# A helical minibinder against DNA polymerase

The starting design is a 67-residue, four-helix minibinder that sits across a short strand and neighbouring helices of its target, a DNA polymerase. All structures and binding effects here are computed predictions, with no experimental measurement behind them.

Target sequence, possibly a single domain: MSDIESNGLLYEVTKLHCGTVINPFLLEEYLYEPGNDQAYLAHLARQGVVVGHNFKGYDLLTLRKLFGFVYSSFCFDTLVLSRLTNPERKIHNLESYGRQFGFPKIHYETDWQTYDADMGKYCRQDGRLNAYLFLYQIIRAGWCEWFGSTKPECERLMKALKAGDIKVIQ

Starting binder: MKIKIDKNMSKEERLKAVFYYLISSNQEQYEKFLKGDPAADKMFEKAKAKMSDEEQDRLIENAERVL

Structure prediction before any mutation:
């Protein structure tokens, strides 16, 4: 799982603020803050599979624009999965899923122009929600074994993500 | 990204079109997978083996409607 925060929409973005990486099956979390962009990109490049929400439609395009970074392996997009597995849903964004799940939320208001530590906390929480959504989707699709897990294990991991029981790695 | 699916395709071809759309990082990679890619094809066969006929039909139908 990965997610980024930046200073704008794709047509005007000039800066990456942070990037998260979560392995939902190991319950391990990384945050790459300003100054660590190359470490973040190297972490992504090592992955055989990347998962994110609208990751194909924003994050990968933003990373290509800012850094010339092209991810060449497999990408599962939870927005695409939402449209395929919940076609009757009116709103497919992470916030609406967070409300549905009662997922704990960090209130963070900013103009998104500069990075601060609270933005990092917000980014971590969004990453955990996205990991939770991904596990929800693969349970509904019957794909848990495809990722080397089981339905009961994915359900346990979802509870851990929601509770914040995840190892933060430096 | 734009899905490449049409009514002249077999069920398996339509399922591949949806699956490769789902796992691709960009349009160029998607089109490459559709032409044949050993790693993508292996991943597809593994995913297909875990899906019932009804699940396959539903995935294709949903993709044709919403993508």

The binder's first helix lays L22 and I23 into a hydrophobic patch formed by target F74, F76, L81 and W143, while its backbone hydrogen-bonds to target K56 and C75. The second helix meets the strand around target S72 to F74, the third reaches target F74 and W146, and the fourth runs past target R83, L84 and P87.

## The fourth helix and the strand edge

The first mutant changes N to Y at position 62, where the asparagine hydrogen-bonds to the backbone of target L84 and rests against P87. In the prediction, this appears to compromise binding. The tyrosine touches both target residues, but the hydrogen bond goes, as does binder L59's contact with L84. The ring may be too bulky here.

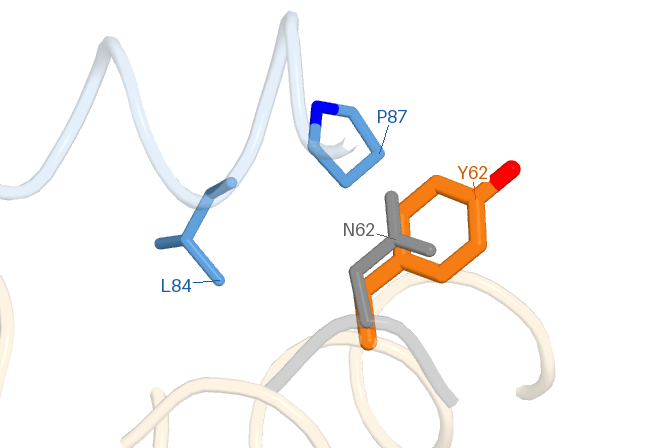
N to Y at position 62 beside target L84 and P87, with the old side chain gray, the new one orange and target residues blue. Throughout, dashed lines are the polar contacts of just the one model drawn; the description keeps to bonds found in a majority of the models.

Next comes S to A at position 25, a loop serine that hydrogen-bonds to the backbone of target S73. Modelled binding moves upward, making this the best design so far. The alanine only grazes target K56, L60, Y71, S73 and C75, while binder K50 gains contact with target W146. The serine's hydrogen bond seems dispensable, though the local contacts do not explain the gain.

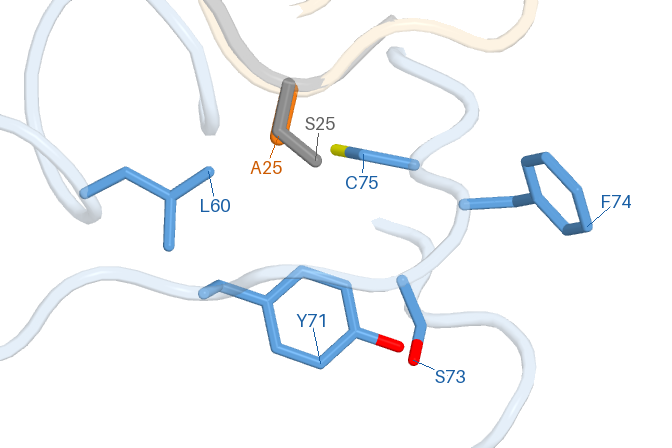
S to A at position 25, with target L60, Y71, S73, F74 and C75.

On that background, Y to E at position 21 comes with A to G at position 25. The tyrosine lies against target V80 and bonds to K56 through its backbone; the alanine makes only light contacts. The pair seems strongly unfavorable to predicted binding. The glutamate adds a salt bridge to target K56 but leaves V80, and binder L22 loses its backbone bond to K56. The charge pair may be a poor trade for aromatic packing, or glycine may loosen the loop.

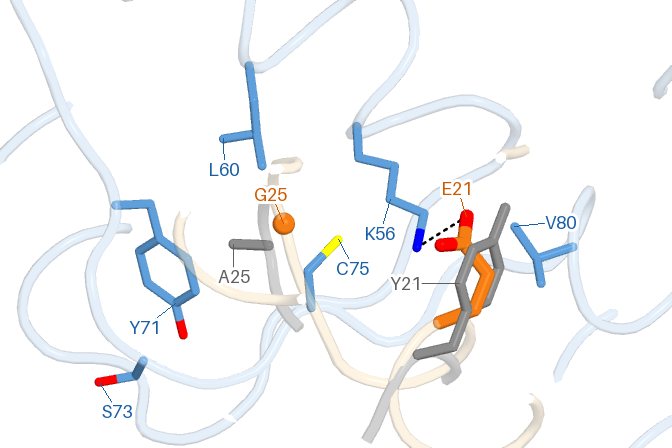
Y to E at position 21 and A to G at position 25, with target residues including K56, C75 and V80.

## The central hydrophobic patch

F to Y at position 19 is paired with L to Q at position 22. The phenylalanine touches target W146, and the leucine sits among target F76, L81 and W143. Introducing both is predicted to lower binding. The tyrosine keeps W146, while the glutamine hydrogen-bonds to the backbone of target D77 and L81 but loses W143. Burying an amide may cost more than those bonds repay, although the two effects cannot be separated.

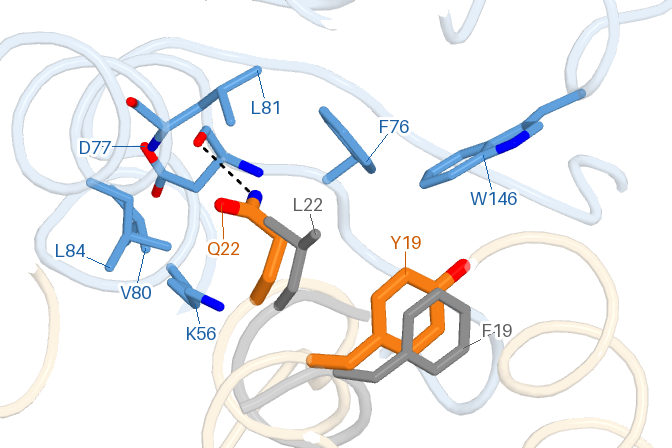
L to Q at position 22 and F to Y at position 19, with target residues including F76, D77, L81 and W146.

Another mutant combines I to E at position 23 with Q to S at position 29. The isoleucine covers target F74 and F76, and the glutamine bonds to the backbone of target S72 and S73. Computed affinity is far lower than for the best design so far. The glutamate keeps the isoleucine's contacts, which puts a charge against aromatic rings, and the shorter serine reaches only S72. Either could be costly.

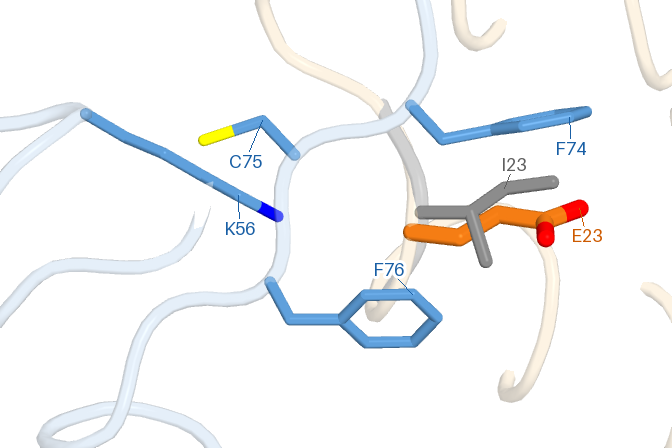
I to E at position 23, with target K56, F74, C75 and F76.

## Around target W143 and W146

Now K to L at position 50 accompanies N to T at position 62. The lysine leans on target W146, while the asparagine contacts target L84 and P87. With the best design so far as the baseline, the pair raises predicted affinity, and both substitutions are carried forward. The leucine meets target E145 as well as W146, and the threonine rests on L84 without the old hydrogen bond. A nonpolar neighbour plausibly suits the tryptophan, but neither substitution can claim the credit alone.

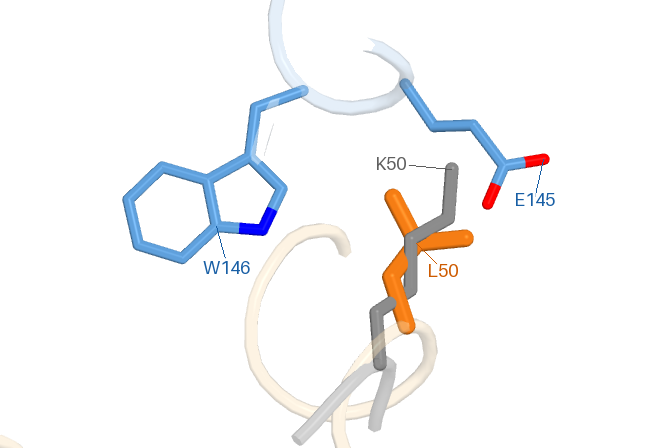
K to L at position 50, with target E145 and W146.

A to G at position 47 removes a methyl group that touches target W146. This appears to boost modelled binding, and the glycine is kept. It hardly contacts the target itself, but binder I23 and M43 now reach W146, and the M43 backbone hydrogen-bonds to it. Some contacts elsewhere lapse, yet the extra room probably lets the indole settle closer into the binder.

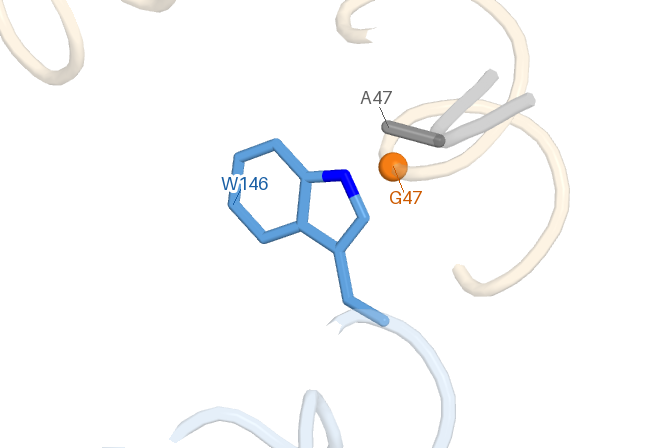
A to G at position 47, with target W146.

L to N at position 59 replaces a side chain that spans target L84 and W143. Relative to the best design so far, predicted binding moves downward. The asparagine only brushes those residues, and binder M51 and L67 lose their contacts with W143 and L84, respectively. The leucine likely serves as a hydrophobic bridge that a small amide cannot replace.

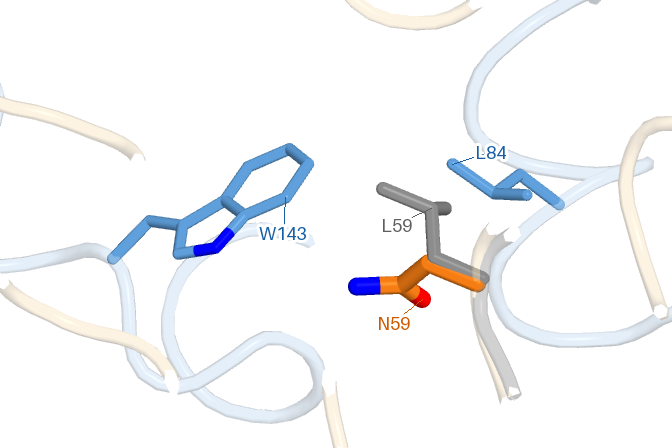
L to N at position 59, with target L84 and W143.

L to R at position 50 is tried with R to K at position 65. By now the leucine contacts target W143, E145 and W146, whereas the arginine at 65 just skims target P87. The combination seems unfavorable to computed binding. Binder R50 loses W143 and forms no salt bridge with E145, K65 has no stable partner, and the I23 contact and M43 hydrogen bond to target W146 disappear. A charge at position 50 may unsettle the packing around the tryptophans.

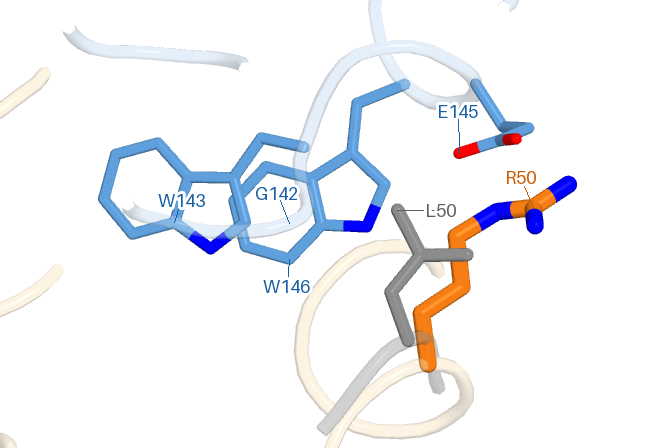
L to R at position 50, with target G142, W143, E145 and W146.

## Around target K56, F74 and L84

S to K at position 24 is coupled with L to F at position 67. The serine's backbone bonds to target K56, and the terminal leucine touches target L84. Introducing the pair is expected to lower binding sharply. The phenylalanine spreads over target V80, R83 and L84, while the lysine keeps the backbone bond but brings its positive charge close to K56. Repulsion is a plausible cause, as is bulk at either site.

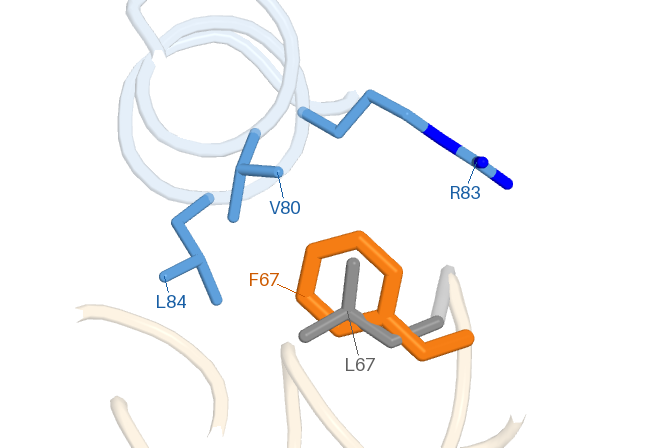
L to F at position 67, with target V80, R83 and L84.

S to L at position 24 changes that same serine beside target K56 on its own. This mutant's predicted affinity is much lower than that of the best design so far. The backbone bond survives and the leucine reaches target F74, but binder F33 loses its hold on that ring. Since charged and nonpolar replacements both appear in poor mutants, this loop position probably needs a small residue.

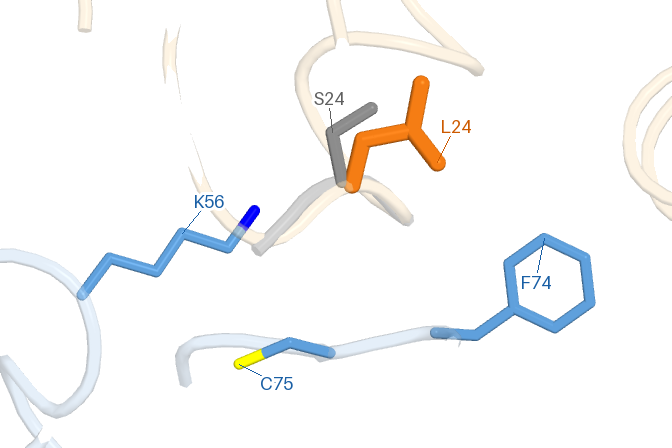
S to L at position 24, with target K56, F74 and C75.

A to N at position 40 enlarges a residue at the fringe of target F74. Against the best design so far, it lowers modelled affinity. The asparagine makes fuller contact with F74, but a polar amide may shed water there without gaining a hydrogen bond to the target.

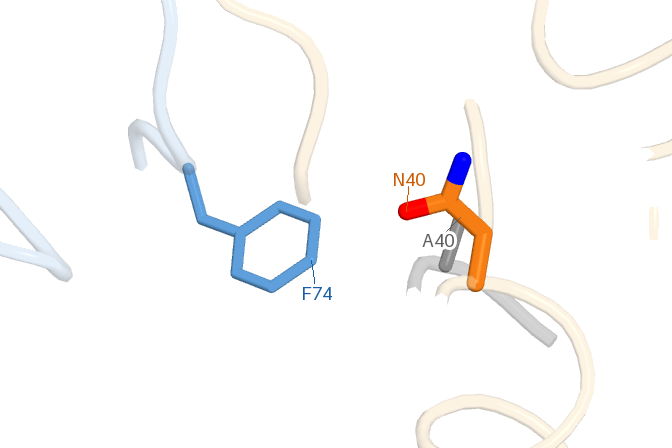
A to N at position 40, with target F74.

L to K at position 22 comes with Q to T at position 29. The leucine lies against target L81 and W143, and the glutamine bonds to the backbone of target S72 and S73. Together they appear to compromise predicted binding severely. The lysine trades target L81 for L84, the threonine makes neither hydrogen bond, and contacts around target W146 thin out. As before, a polar residue at 22 and a shortened one at 29 are both suspects.

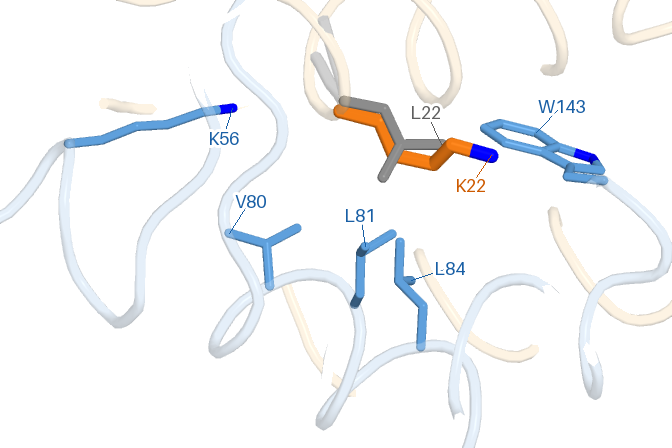
L to K at position 22, with target K56, V80, L81, L84 and W143.

## The rim of the interface

M to R at position 1 and A to W at position 63 alter residues that lightly touch target K56 and L84, respectively. Per the model, binding moves steeply downward. The arginine finds no lasting contact, the tryptophan still only grazes L84, and binder L22 loses its backbone bond to K56. These small changes do not readily explain so large a drop.

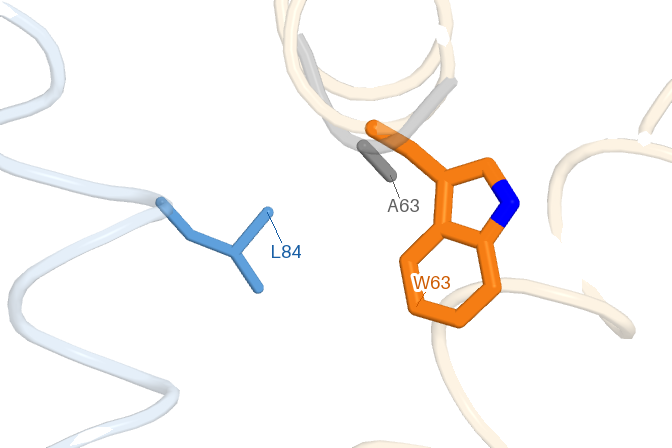
A to W at position 63, with target L84.

N to D at position 26 is combined with A to Q at position 39. The asparagine skims target V70 and Y71, and the alanine skims target F74. The pair seems inconsequential for predicted binding and is not kept. The aspartate now brushes target R64 without a salt bridge, and the glutamine stays marginal to F74, so both probably remain largely in solvent.

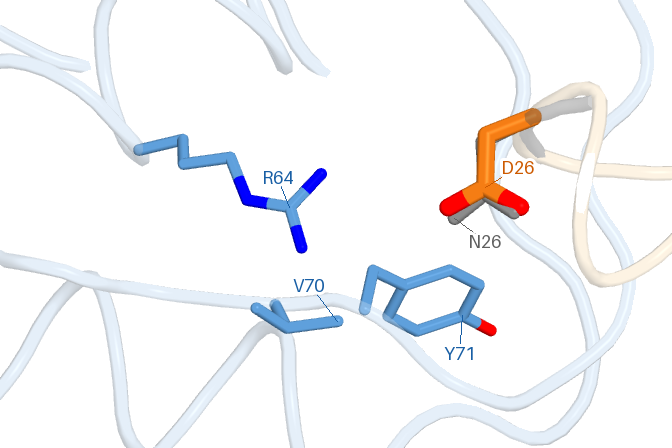
N to D at position 26, with target R64, V70 and Y71.

E to D at position 28 shortens a side chain in glancing contact with target R64. Introducing it is predicted to leave binding about the same, and the glutamate stays. The aspartate has no persistent target contact, which suggests that the approach to R64 contributes little.

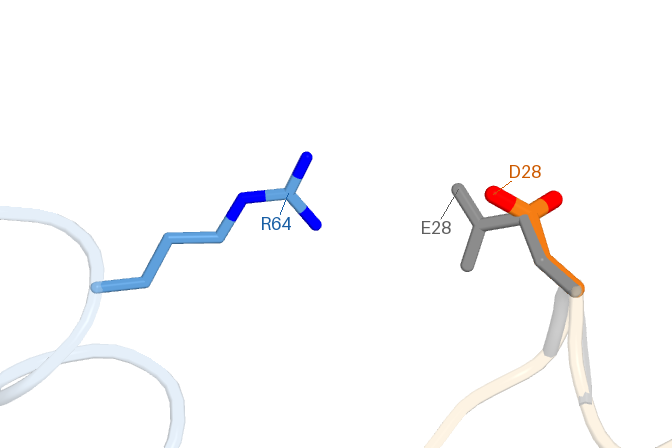
E to D at position 28, with target R64.

Y to W at position 21 is paired with L to I at position 50. The tyrosine rests on target V80, and the leucine on target W143, E145 and W146. With the best design so far as the baseline, the pair greatly lowers computed affinity. The tryptophan keeps the tyrosine's contacts, but the isoleucine loses E145, and binder I23 and M51 lose target W146 and W143, respectively. Beta-branching at 50 may disturb the fit, though the larger ring at 21 could also be responsible.

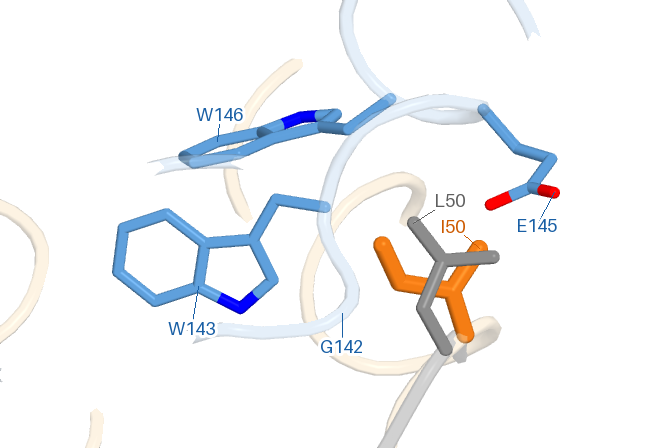
L to I at position 50, with target G142, W143, E145 and W146.

## The interface as a whole

The best design overall carries S to A at position 25, A to G at position 47, K to L at position 50 and N to T at position 62. It is predicted to bind far better than the start, with a confidently modelled interface.

Final binder: MKIKIDKNMSKEERLKAVFYYLISANQEQYEKFLKGDPAADKMFEKGKALMSDEEQDRLIETAERVL

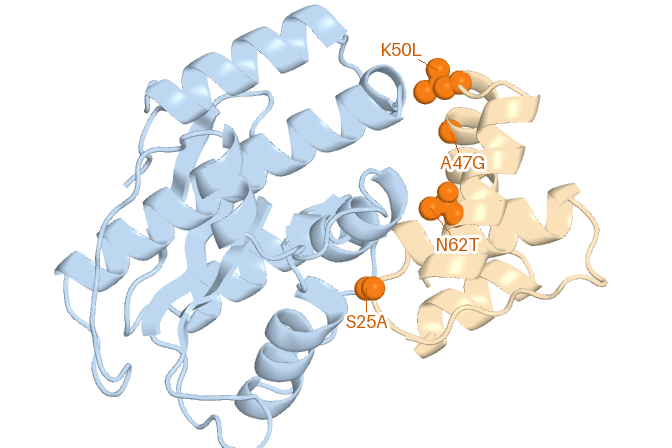
The final complex, with the target pale blue, the binder pale orange and side chains that differ from the start as orange spheres.

The predictions favor a close hydrophobic fit over target F74, F76, L81, L84, W143 and W146. Binder L22, I23, M43, L50 and L59 carry it, flanked by aromatic F19, Y21 and F33. Polar anchoring comes from binder backbone bonds to target K56 and C75, and from a glutamine at 29 long enough to reach the backbone of target S72 and S73. Small residues are preferred at several binder sites: serine at 24, alanine at 25 and 40, and glycine at 47 beside target W146. Compact threonine is accepted at 62, although the evidence for it, as for positions 19, 21, 22, 23, 29 and 50, comes from paired substitutions.

The predictions argue against charges or amides on the hydrophobic patch and against bulk at binder positions 24, 62 and perhaps 63, while rim positions 26, 28 and 39 look tolerant. On this target, a new hydrogen bond or salt bridge is not expected to make up for lost nonpolar packing.